The target is an anticodon-binding domain-containing protein from Pseudomonadota: MMLHRAVLGSLERFIGILIEQYAGAFPVWLTPVQAVVVTITEDANGAAQSVVEKLRQQGLRAELDARNETLSYKVREHSLQKIPYVLVVGRKEAADGTVTVRKLGTDAQQTVPVDEFVERLVDEGRLP

The starting design is a 70-residue minibinder: SLMDAVEQKLIAIFLLLGEDSPEVEQIYDEADAVLEEAKKVDDDDEAELKKLMKKAEKIFERAEAYRAHQ

The predicted pose of the binder on its target:
């Protein structure tokens, strides 16, 4: 479809082409918010904030969701917003220095050390 | 640990279903209830954690069955 972008005369049509090409799962470098750190319990707020700060220090666009809402509500809301990475931090993750990672568009989840994830996301967030 | 396994199964439920419907909401409500119950259980109470894991597995099976019929 890239050969036909000249026949699309509007920003609306260009946005439609991007949605079609990526099926709503934009690459990390194109996404306004690249990761949201979601807490399970208030005890994890400190660790979760540290993860956000580490990501921001690397130039990544990250946010914290420490609201007093259920875990399902937080995860669902950010999935509906098409945020490519949702990072879950509970008491165990905080104690172990890990995050449980969900990448949008996959069923897989993985618990990884924070610094390992930060390095991976920095690599993925680079422009091609 | 068994607590980690329970937590991971529940997170998998939330990630498996990506739509906003009454049926999905009910599955999510049940999974959230198990998670809240797990927060009250001692990490080394293996018997109680096994009960919670069985609940989580049944909810996950419902979620998989729901997704397969979409």
């Amino acid at each position: 479809m890239m050969l036909h972008r000249a026949v699309l005369g509007s920003l609306e049509r260009f946005i439609g082409i991007l949605i079609e090409q990526y099926a709503g799962a934009f690459p990390v470098w194109l996404t306004p918010v690249q990761a949201v750190v979601v807490t399970i319990t208030e005890d994890a707020n400190g660790a979760a904030q540290s993860v956000v700060e580490k990501l921001r220090q690397q130039g990544l666009r990250a946010e914290l969701d420490a609201r007093n809402e259920t875990l399902s509500y937080k995860v669902r809301e950010h999935s509906l917003q098409k945020i490519p990475y949702v990072l879950v931090v509970g008491r165990k993750e905080a104690a172990d220095g890990t995050v449980t990672v969900r990448k949008l568009g996959t069923d897989a989840q993985q618990t990884v050390p924070v610094d390992e994830f930060v390095e991976r996301l920095v690599d993925e967030g680079r422009l091609p | 640990s068994l607590m980690d396994a329970v937590e991971q199964k529940l997170i998998a439920i939330f990630l498996l279903l990506g739509e906003d419907s009454p049926e999905v909401e009910q599955i999510y409500d049940e999974a959230d209830a198990v998670l809240e119950e797990a927060k009250k259980v001692d990490d080394d109470d293996e018997a109680e954690l096994k009960k919670l894991m069985k609940k989580a597995e049944k909810i996950f099976e419902r979620a998989e069955a729901y997704r397969a019929h979409q």

The site on the target has a hydrophobic patch formed by I40, L71 and the strand residues V86 and V88. Around it lie a helix carrying S72, R76 and L80, a charged stretch made of R91, K92 and E93, and the polar loop residues T70, D107 and Q109.

Every structure and binding effect described here is computed rather than measured. Each round tests a variant against the reference, the best design so far. The first reference is the starting design, which cannot be placed on the target with confidence.

Round 1: what does M53L do in the binder's third helix?

Result: Predicted affinity is higher, and M53L is carried forward. The binder now has a defined position on the target, yet L53 makes no consistent contact there. Leucine may help the binder's own helices pack, but the contacts do not explain the gain.

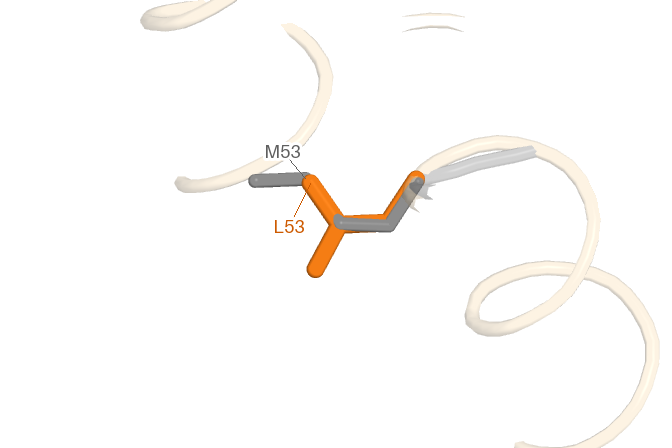
M53L, with the old binder laid onto the new pose, the old side chain gray and the new one orange; target residues, blue in close-ups, are too distant to appear. Here and below, any dashes link polar atoms that lie close in one sampled model; the text goes by what most predictions agree on, which may be fewer bonds.

Round 2: how does D4E, a longer acid in helix 1, compare?

Result: Computed binding holds about steady, so the reference keeps D4. Either acid rests against the target's K92. Nearby contacts shift, with the binder's E7 gaining a salt bridge to the target's R91 and leaving G90, for no net benefit.

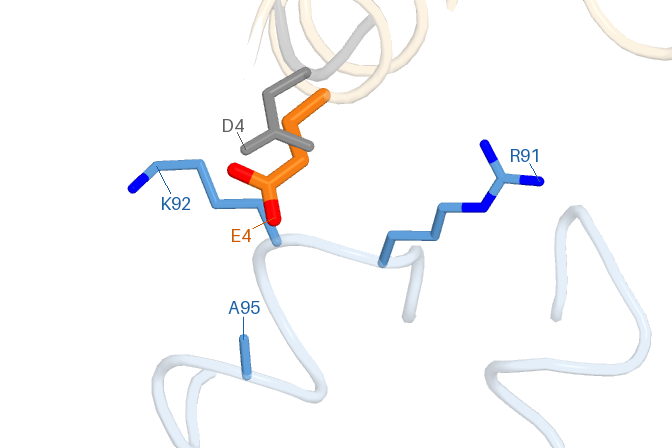
D4E beside target residues R91, K92 and A95.

Round 3: what happens when Q8L replaces an amide with a hydrophobic side chain in helix 1?

Result: The variant underperforms badly in silico. Q8 lies against the target's K92 and hydrogen-bonds to E93, whereas with leucine the binder has no reliable placement. A greasy side chain probably sits poorly among these charges.

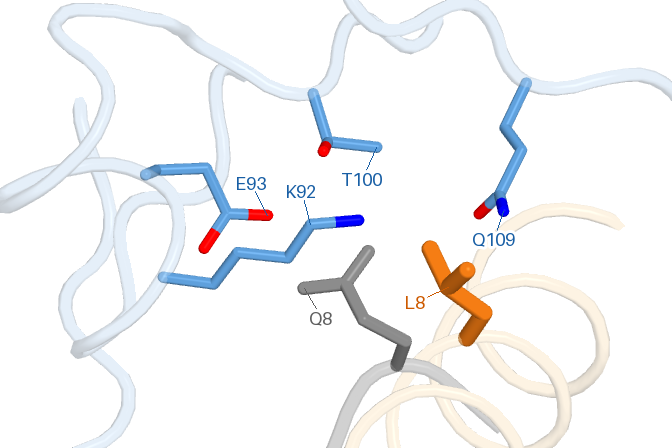
Q8L with target residues K92, E93, T100 and Q109.

Round 4: what comes of shortening an acid in helix 2 with E25D?

Result: Predicted affinity is essentially unchanged, and E25 stays. Both acids form a salt bridge with the target's R76, so this pairing seems to tolerate either length.

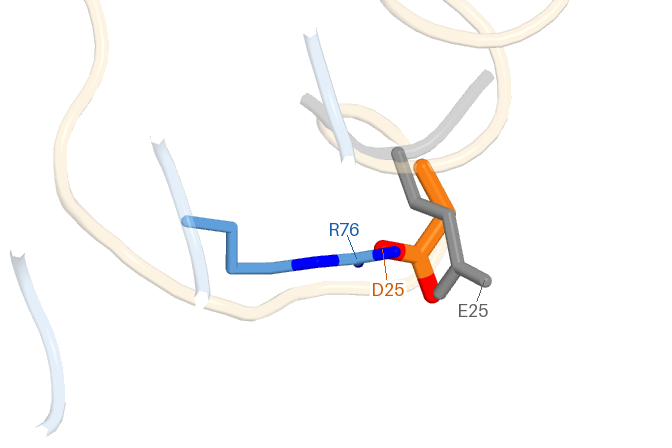
E25D next to the target's R76.

Round 5: how does the binder respond to I11V in helix 1?

Result: Computed binding goes down. I11 nestles against the target's I40, V88 and T100, while valine, one carbon smaller, reaches only V88. The binder's E7 also loses its hydrogen bond to the target's R91 backbone, though its L35 gains contact with the target's L71. Valine appears too small to fill this part of the patch.

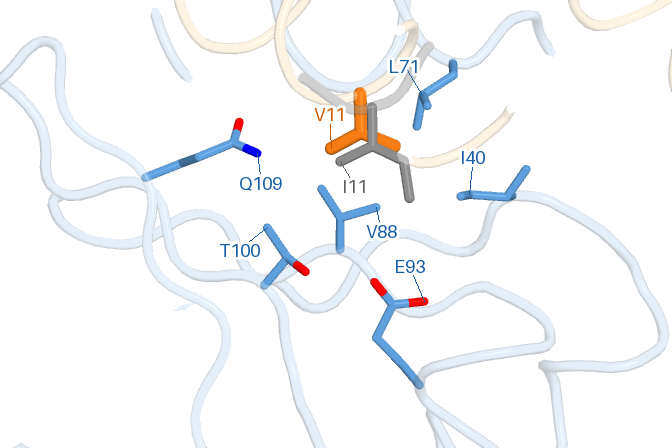
I11V among target residues including I40, L71, V88 and T100.

Round 6: what is the effect of E7D, one turn earlier on that helix?

Result: Predicted affinity is lower. E7 lies along the target's I40 and G90 and hydrogen-bonds to the backbone of R91, despite the like charge of E93 nearby. With aspartate, the binder's placement becomes uncertain. The charge is the same, which suggests that reach matters.

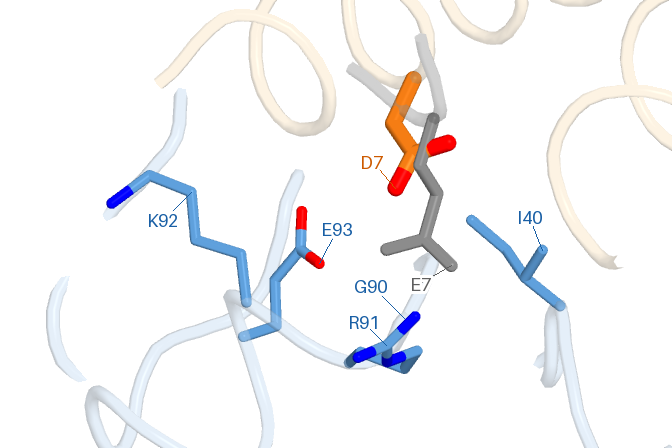
E7D with target residues I40, G90, R91, K92 and E93.

Round 7: what does a ring in helix 1, through A12H, change?

Result: The variant performs about like the reference in silico and is not kept. The backbone hydrogen bond with the target's Q109 persists, and histidine adds packing against the same residue. An extra contact does not always bring a gain.

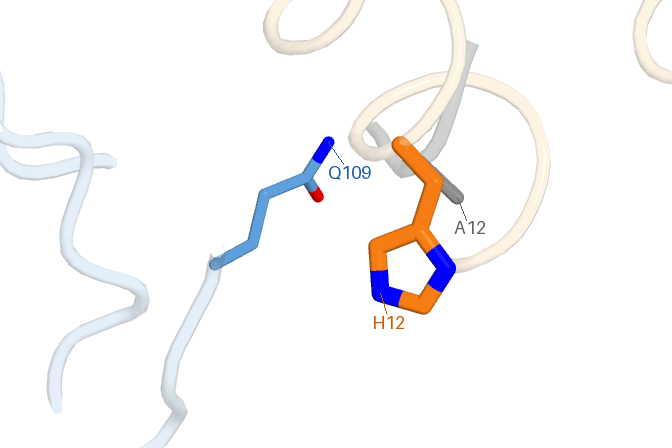
A12H beside the target's Q109.

Round 8: what happens when Y28G removes a side chain from helix 2?

Result: Computed binding goes up sharply, and Y28G joins M53L in the reference. Tyrosine presses on the target's S72, which glycine only grazes. Elsewhere, the binder's L15, L16 and D20 gain contact with the target's V86, D107 and L80 respectively, although D20 gives up a salt bridge to R76. Glycine usually destabilizes a helix, so a plausible reading is that the ring props the binder away from the target, and removing it is worth that cost.

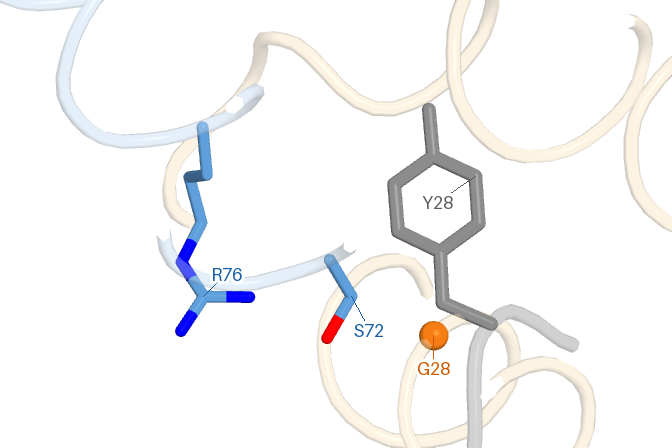
Y28G with target residues S72 and R76.

Round 9: how does F14Y, an added hydroxyl in helix 1, fare?

Result: Predicted affinity stays about level, and F14 remains. Both rings sit against the target's L71 and S72, and the hydroxyl finds no new partner.

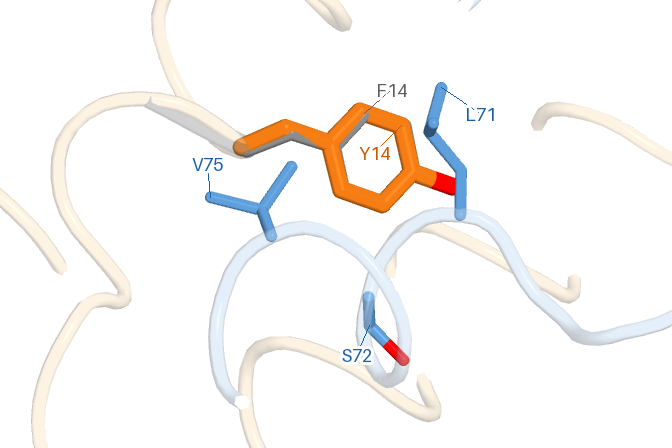
F14Y near target residues L71, S72 and V75.

Round 10: what follows from turning an amide into an acid with Q8E?

Result: Computed binding hardly moves, so Q8 stays. Glutamate loses the packing against the target's K92 and the hydrogen bond to E93, and makes no lasting contact in their place. Those contacts look dispensable here, so leucine's trouble in round 3 may owe more to its hydrophobic character.

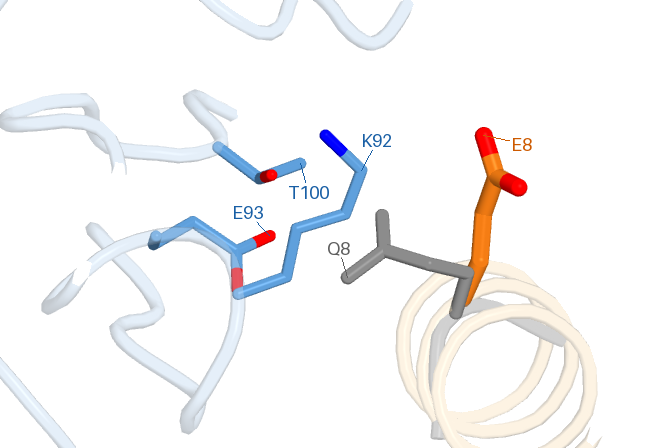
Q8E with target residues K92, E93 and T100.

Round 11: what does E7M, long but uncharged, do?

Result: Predicted affinity is far lower. In the reference, E7 contacts the target's I40 and R91 and hydrogen-bonds to the R91 backbone. With methionine, no dependable pose emerges. Taken with E7D, this suggests that the position needs both length and a good hydrogen-bond acceptor.

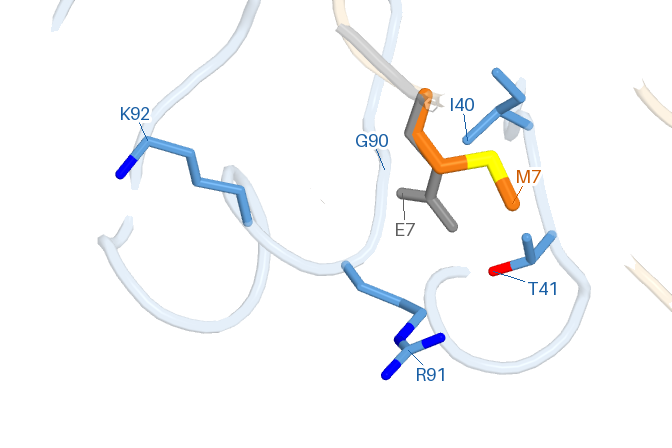
E7M, with the variant laid onto the earlier design's pose, near target residues I40, T41, G90, R91 and K92.

Round 12: how does G28M, a flexible side chain in helix 2, compare?

Result: It underperforms in silico by a wide margin. Methionine leans on the target's S72 as tyrosine does, and the contacts gained in round 8 with the target's V86, D107 and L80 disappear. That reversal supports the idea that bulk here prevents close seating.

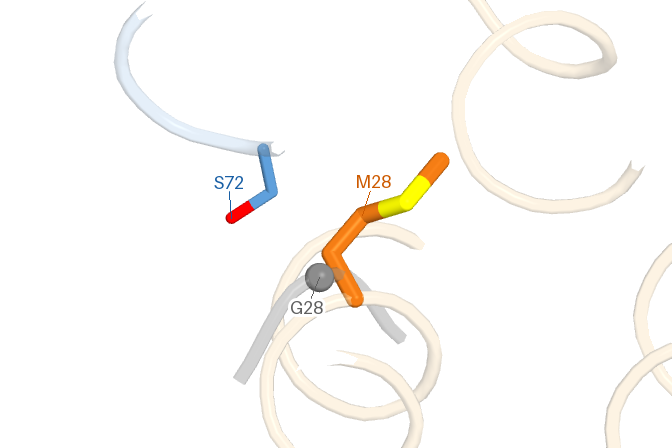
G28M beside the target's S72.

Round 13: what is the effect of D32S, one turn further along helix 2?

Result: Computed binding goes down steeply. D32 sits against the target's T70 and hydrogen-bonds to T70, S72 and the S72 backbone. Serine merely brushes T70, and packing against the target's T100, V86 and L80 is lost too. A carboxylate suits the hydroxyls and exposed backbone amides at the start of a helix, and it probably anchors the binder here.

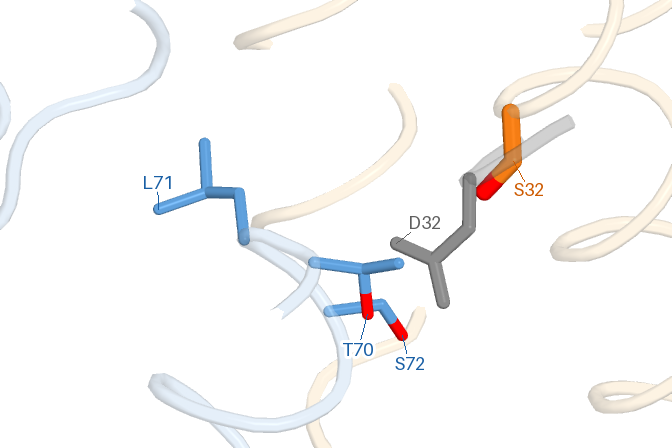
D32S with target residues T70, L71 and S72.

Round 14: what do E19D, in the loop after helix 1, and E25I, in helix 2, do together?

Result: The pair outperforms the reference in silico, and both substitutions are carried forward. Going into this round, E19 and E25 only skim the target's R76. I25 now packs against it, perhaps using the arginine's hydrocarbon stem, while D19 lightly touches R76 and L80. Neither substitution is tested alone, so the credit cannot be assigned.

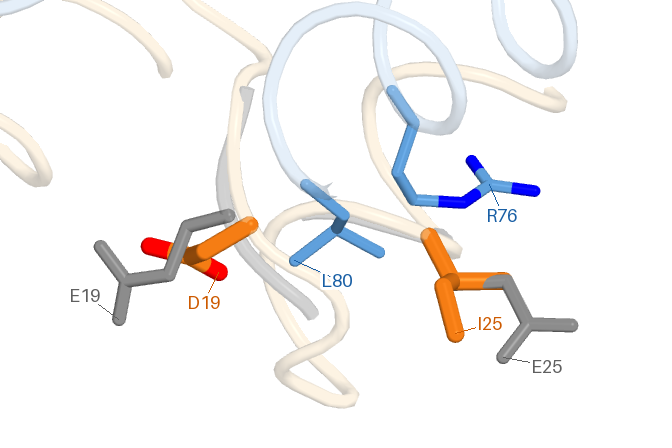
E19D and E25I with target residues R76 and L80.

Round 15: how does the combination of M3F and F14Y in helix 1 fare?

Result: Predicted affinity is about the same, and neither is kept. F3 rests on the target's R91, which M3 scarcely reaches, and Y14 keeps the ring's contacts with the target's L71 and S72. The binder's E7 trades its salt bridge with R91 for packing there and a hydrogen bond to the target's K92 backbone. These shifts may cancel out.

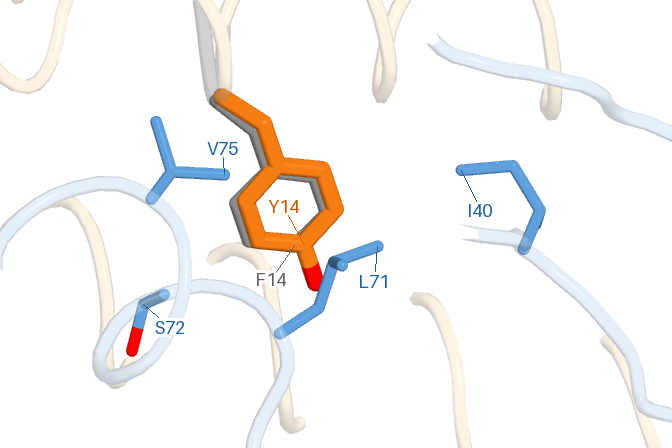
F14Y with target residues I40, L71, S72 and V75.

Round 16: what happens when Q8Y puts an aromatic ring in helix 1?

Result: Computed binding goes down a long way. Tyrosine leaves the target's K92 and E93 for Q109. The binder also loses the salt bridge from E7 to the target's R91, along with the packing of I11 against T100 and L15 against V86. Since glutamate is tolerated here, the likelier cause is a bulky ring unsettling its neighbors.

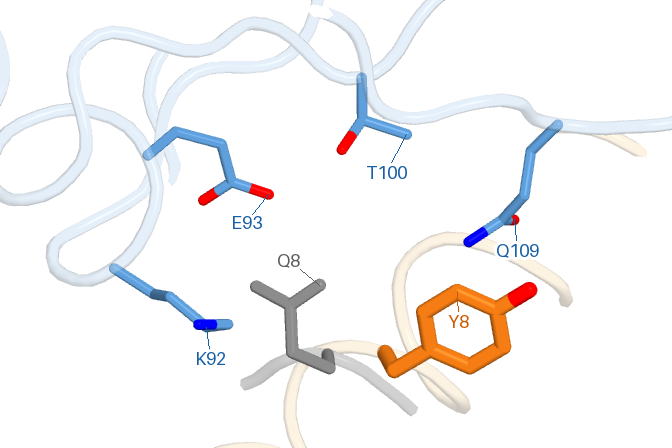
Q8Y among target residues K92, E93, T100 and Q109.

The best design overall comes from round 14 and carries E19D, E25I, Y28G and M53L. Its predicted affinity is far higher than the starting design's, and its interface is modelled with confidence.

Its sequence is: SLMDAVEQKLIAIFLLLGDDSPEVIQIGDEADAVLEEAKKVDDDDEAELKKLLKKAEKIFERAEAYRAHQ

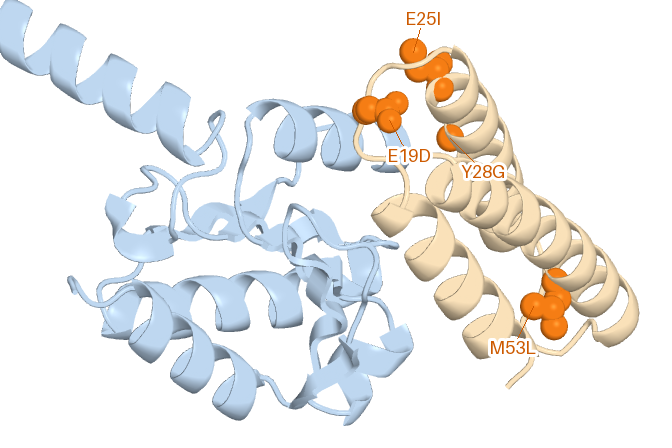
The whole final complex, with the target pale blue, the binder pale orange and the side chains that differ from the start as orange spheres.

The predictions favor a binder whose first helix covers the target's hydrophobic patch. Isoleucine at position 11 spans the target's I40, V88 and T100, phenylalanine or tyrosine at 14 meets L71 and S72, and leucine at 15, never varied, lies against V86, V88, R102 and Q109. They also favor precise polar anchors: glutamate at binder position 7 for the target's R91, and aspartate at 32 for T70 and S72.

Elsewhere on the binder, the preferred choices are glycine at 28, opposite the target's S72, a flexible polar residue such as glutamine or glutamate at 8, and leucine at 53, away from the interface. D19 and I25 are favored as a pair near the target's R76. For predicted affinity, the things to avoid are bulk at 28, leucine or tyrosine at 8, methionine at 7, and shorter side chains at 7, 11 or 32.